# Side-chain replacements in a minibinder for prephenate dehydrogenase

The target was prephenate dehydrogenase from Gammaproteobacteria.

Target sequence: MENIVSSLEENLKELYRKAIDADNRLKDLKKSGHGKFAAIFKDSNLFTAESDKFMPYLEETAEQILTLKNSDKDLSDAKGDIESIVKKLHLLHKTIADLKNVLK

Starting binder sequence: NPNDPGTPLGRRNALIRELIRLALSIARIYRRRIEALRAAGGGEDAEAAEADDVRLESFFLSLAEALRREL

This is the structural model for those sequences.
Amino acid sequence: MENIVSSLEENLKELYRKAIDADNRLKDLKKSGHGKFAAIFKDSNLFTAESDKFMPYLEETAEQILTLKNSDKDLSDAKGDIESIVKKLHLLHKTIADLKNVLK
Amino acid sequence: NPNDPGTPLGRRNALIRELIRLALSIARIYRRRIEALRAAGGGEDAEAAEADDVRLESFFLSLAEALRREL
């Protein structure tokens, strides 16, 4: 369990840096009068947060990892939590990369 | 029997194998993205994007290996 949690934490650290950059780019677009942005992951069955910024989604993911870290769950009991976290991390990385590509 | 999902150990290992399949499927997504970037060629931005995708593929492969060690 400890190695898996450490792996998820390392991914989140890199994602955190990317999300700050992406949210700054979105803020600049809003200032330039490009209108208002919808929630990044509207009506998602994965995230409970709904925001036009990435950081609230990272905070949701970070809290889930922390809860897993502080749990005494065995891997069989944590399967759903790990699956959800892995999907969240992937979707955040992919969406930030896609946004960066579109804004060029 | 660790391969029999009717037992607690078999059920645990089946769940871990599901997570391994998920991690490998995600790693394959980044592998495909790397191949697409290489086929398109590109400048400085394409090189940065490729390096990022290489790191993410490696991460999900390493996650699959960490899970495999729990079997």

All structures and binding outcomes described here were predicted by computation, and none was measured in an assay.

## 1. E18→M

In the starting design, which was the first baseline, E18 on the binder's first helix lay against target K79 and formed a salt bridge with it. The methionine mutant ranked lower. It could not be placed reliably on the target, but loss of the charge pair was a likely cause.

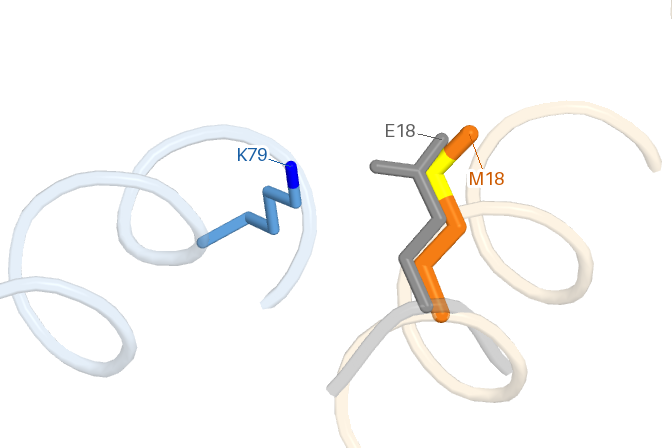
E18→M beside target K79, with the old side chain in gray, the new one in orange and the target residue in blue. In every panel, a dashed line is a polar contact in that particular model; the text counts only contacts that most of the models share.

## 2. F59→T

F59, on the binder's second helix, rested against target S7 and N11. With threonine there, the modelled interface deteriorated. No dependable binding geometry emerged, and the short side chain probably could not cover the surface that the ring had.

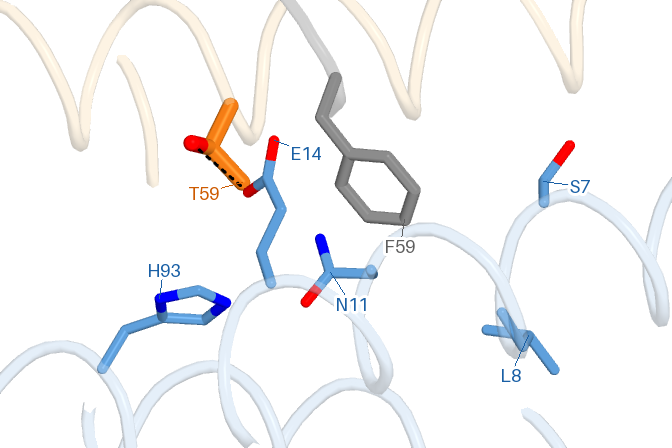
F59→T with target S7, L8, N11, E14 and H93.

## 3. Y30→S

Serine replaced Y30, a first-helix residue that both pressed against target H90 and hydrogen-bonded to it. This mutant ranked far lower, and its position on the target was uncertain. Serine kept a hydroxyl group but presumably lacked the reach and contact area of the aromatic ring.

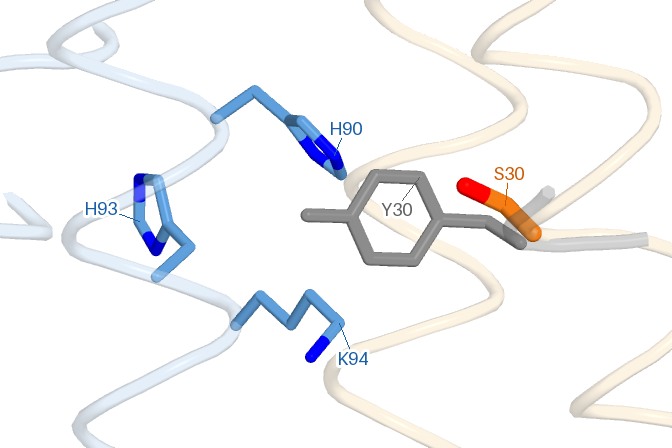
Y30→S laid onto the earlier design's pose, with target H90, H93 and K94.

## 4. E18→I

Binder E18, the salt-bridge partner of target K79, was changed to isoleucine. The mutant ranked far below the baseline and had no trustworthy bound structure. Two hydrophobic replacements had now fared poorly here, suggesting that nonpolar contact could not stand in for a carboxylate next to the lysine.

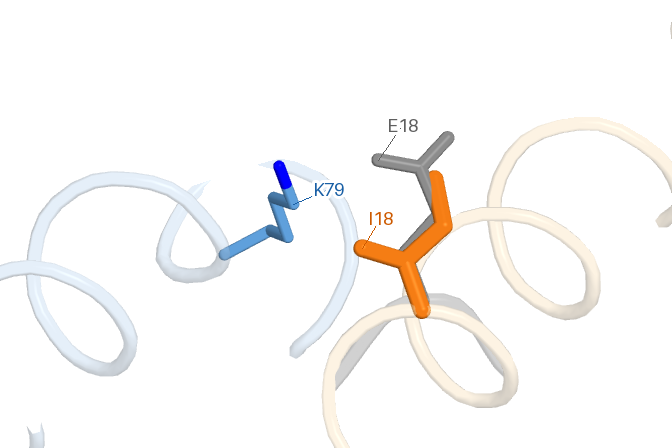
E18→I beside target K79.

## 5. A66→L

A66, on the binder's second helix, only grazed target I4. Leucine improved the modelled interface greatly, and this mutant became the baseline. The new side chain lay against target N3, so its extra length probably bridged a gap that alanine's methyl group had left open.

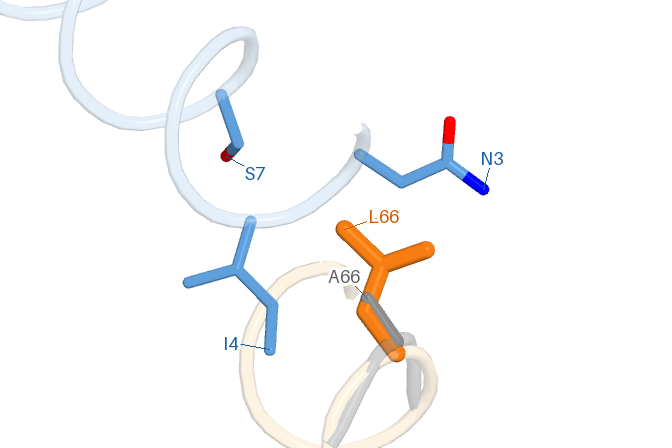
A66→L with target N3, I4 and S7.

## 6. I26→Y

Tyrosine replaced first-helix I26, which had touched target H90. The mutant ranked higher and became the baseline, now carrying both L66 and Y26. The tyrosine kept the contact with H90 and also reached target V86 and K87. Its broad ring likely helped by spanning neighboring turns of the target helix.

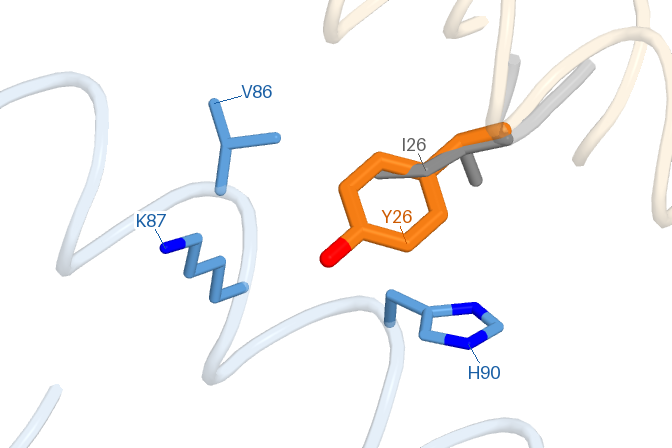
I26→Y with target V86, K87 and H90.

## 7. F60→W

In the baseline, second-helix F60 leaned on target H90. When it was enlarged to tryptophan, the modelled interface deteriorated. W60 touched target V86 as well as H90, but binder I29 lost its contact with H90, and binder Y30 lost its hydrogen bonds to that residue's side chain and backbone. The larger ring apparently gained surface at its neighbors' expense.

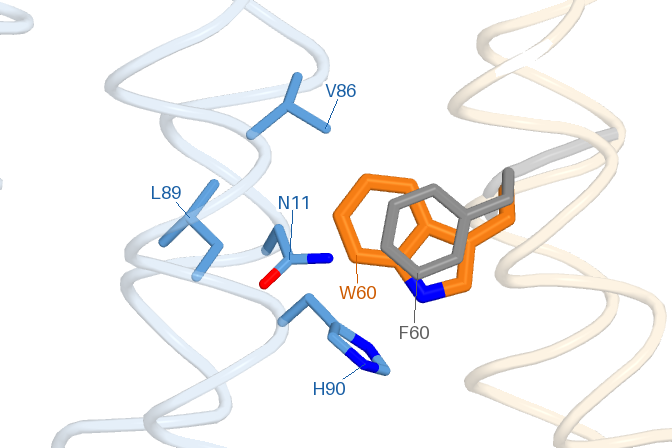
F60→W with target N11, V86, L89 and H90.

## 8. D53→A

Alanine replaced D53, a second-helix residue with no lasting target contact. The ranking was essentially unchanged, and the baseline was kept. A53 found no partner either. Elsewhere, binder D52 came close to the like-charged target E14, binder Y30 lost its hydrogen bond to the backbone of target H90, and binder R33 lost its salt bridge to target D98. The contacts did not explain why these shifts carried no evident cost.

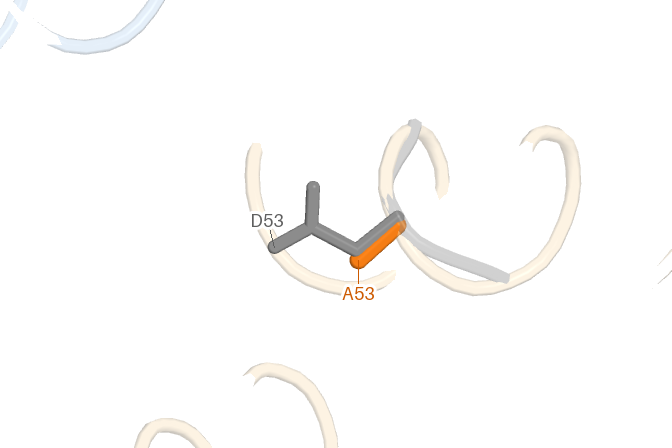
D53→A, with no target residue near enough to be drawn.

## 9. L9→E

L9, on the binder's first helix, made no persistent contact with the target. The glutamate mutant ranked level with the baseline and was not carried forward. E9 also stayed out of the interface, which probably explained why so different a side chain was tolerated.

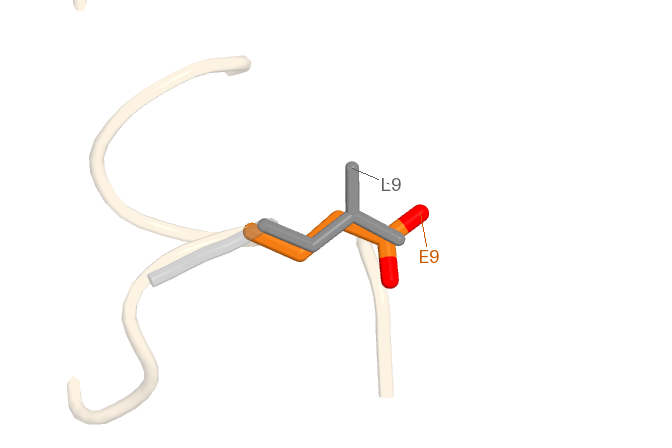
L9→E, with no target residue within drawing range.

## 10. L15→S

First-helix L15 lay against target S76 and K79. Replacing it with serine left the ranking about where it was, and leucine was retained. S15 touched only K79, and binder Y30 lost its hydrogen bond to the backbone of target H90. The leucine's bulk seemed to contribute little, despite its place in the interface.

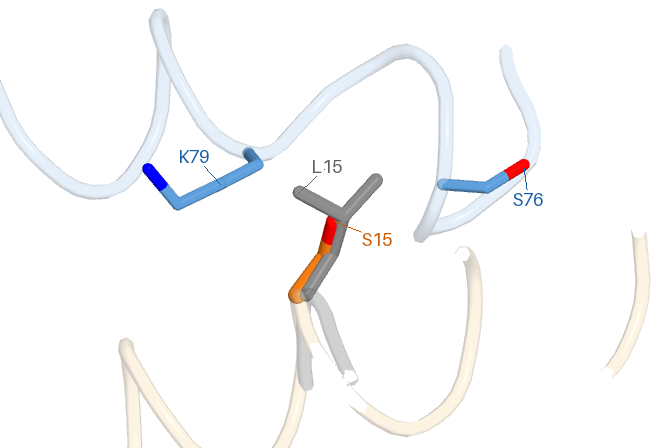
L15→S with target S76 and K79.

## 11. R33→W

Tryptophan replaced R33, the first-helix arginine that paired with target D98. The modelled interface deteriorated sharply. W33 rested on target K94, while the salt bridge disappeared along with the bond from binder Y30 to the backbone of target H90. Both had also been lost in D53→A without penalty, so the bulky ring, or the removal of positive charge altogether, may have mattered more than the bridge itself.

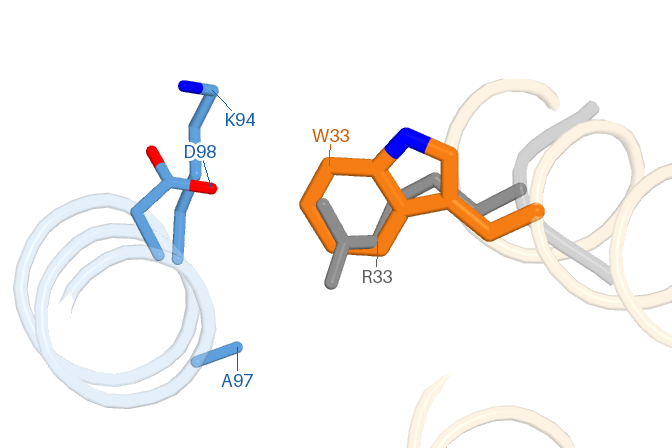
R33→W with target K94, A97 and D98.

## 12. L15→D

Binder L15, in contact with target S76 and K79, was changed to aspartate. The mutant ranked neither clearly higher nor lower, so the baseline stood. D15 touched K79 without forming a salt bridge, and binder D52 moved near the like-charged target E14. Together with the serine result, this suggested a permissive position, where an acid beside a lysine brought no automatic gain.

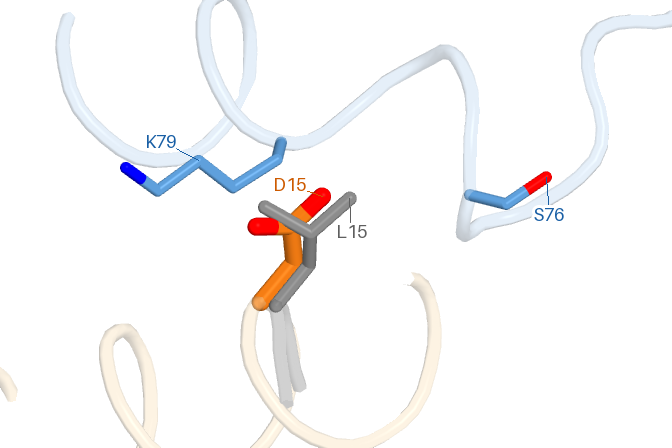
L15→D with target S76 and K79.

## 13. L66→Q

Glutamine replaced second-helix L66, which in this baseline touched target N3 and I4. The ranking held steady, and leucine stayed in the baseline. Q66 exchanged those contacts for a hydrogen bond to target S7. Since both residues extend well beyond alanine, reach probably counted for more here than hydrophobicity.

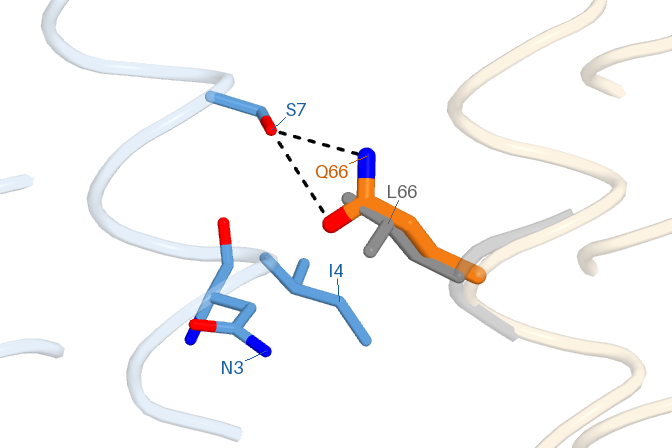
L66→Q with target N3, I4 and S7.

## 14. L67→V

L67, on the binder's second helix, sat against target I4. With valine, the modelled interface neither improved nor deteriorated appreciably, and the replacement was not kept. V67 still reached I4, which may have sufficed, although binder L19 lost contact with target K79 and E83, and binder L22 with target V86.

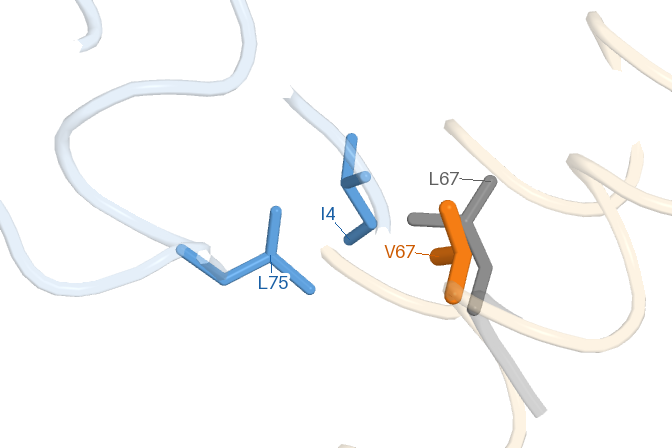
L67→V with target I4 and L75.

## 15. E70→M

Methionine replaced E70, which touched target L75 from the end of the binder's second helix. The mutant ranked far lower. M70 kept that contact and added one with target I4, so the contacts did not account for the drop. A charged side chain may simply have suited this end of the helix better.

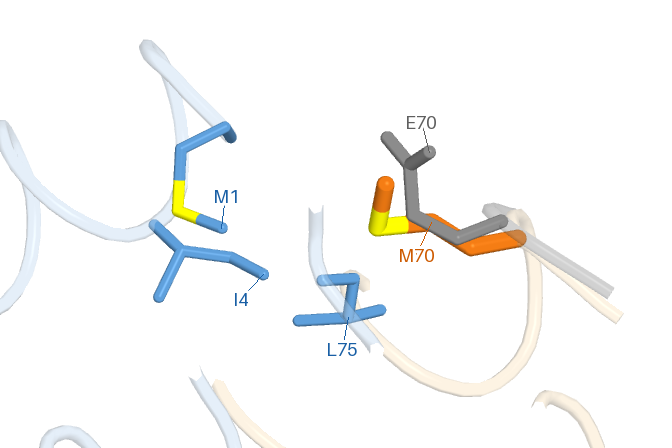
E70→M with target M1, I4 and L75.

## 16. Y26→R

Binder Y26, lying across target V86, K87 and H90, was changed to arginine. A steep deterioration of the modelled interface followed, and no bound arrangement was predicted with confidence. Arginine lacked the nonpolar bulk of either isoleucine or tyrosine, and its charge may have been repelled by target K87.

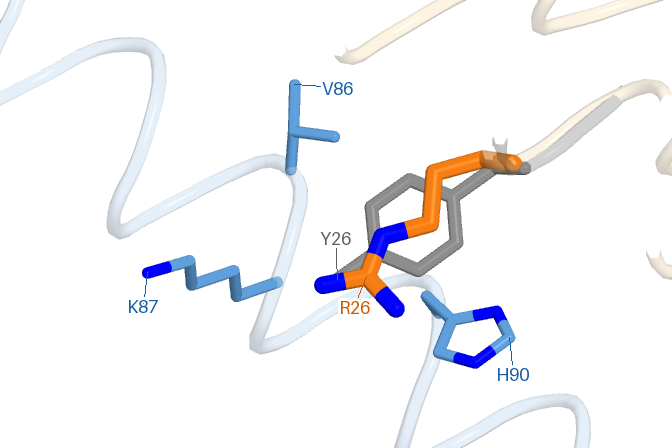
Y26→R with target V86, K87 and H90.

## The final design and the target's preferences

The best design was the mutant from trial 6, which combined A66→L with I26→Y. It ranked far higher than the start, and its interface was predicted with confidence.

Final binder sequence: NPNDPGTPLGRRNALIRELIRLALSYARIYRRRIEALRAAGGGEDAEAAEADDVRLESFFLSLAELLRREL

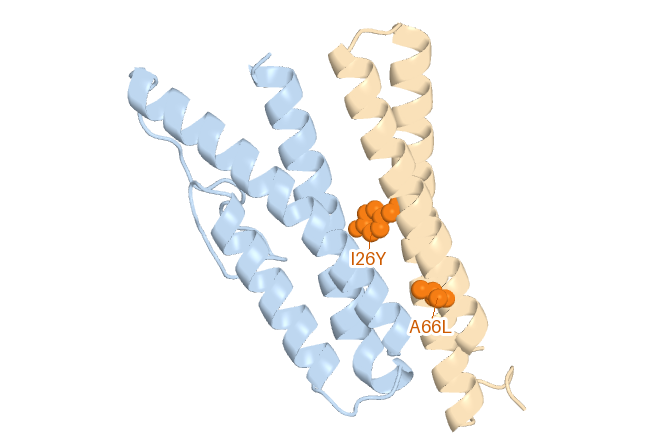
The whole final complex, with the target in pale blue, the binder in pale orange and the replaced side chains, Y26 and L66, as orange spheres.

The predictions favored aromatic side chains around target H90: tyrosine at binder position 26 to extend across target V86 and K87, tyrosine at 30 for packing and hydrogen bonding, and phenylalanine at 60. Along the target's N-terminal helix, they favored phenylalanine at binder position 59 and a side chain longer than alanine at 66, where leucine and glutamine served about equally. They also preferred complementary charges, with binder E18 facing target K79 and binder R33 facing target D98. Binder L19 and L22 supplied further hydrophobic contact but were never varied.

Binder positions 9, 15, 53 and 67 tolerated the replacements tried. For predicted binding, the changes to avoid were hydrophobic residues in place of the charges at 18, 33 and 70, small polar residues in place of the rings at 30 and 59, arginine at 26, and tryptophan at 60.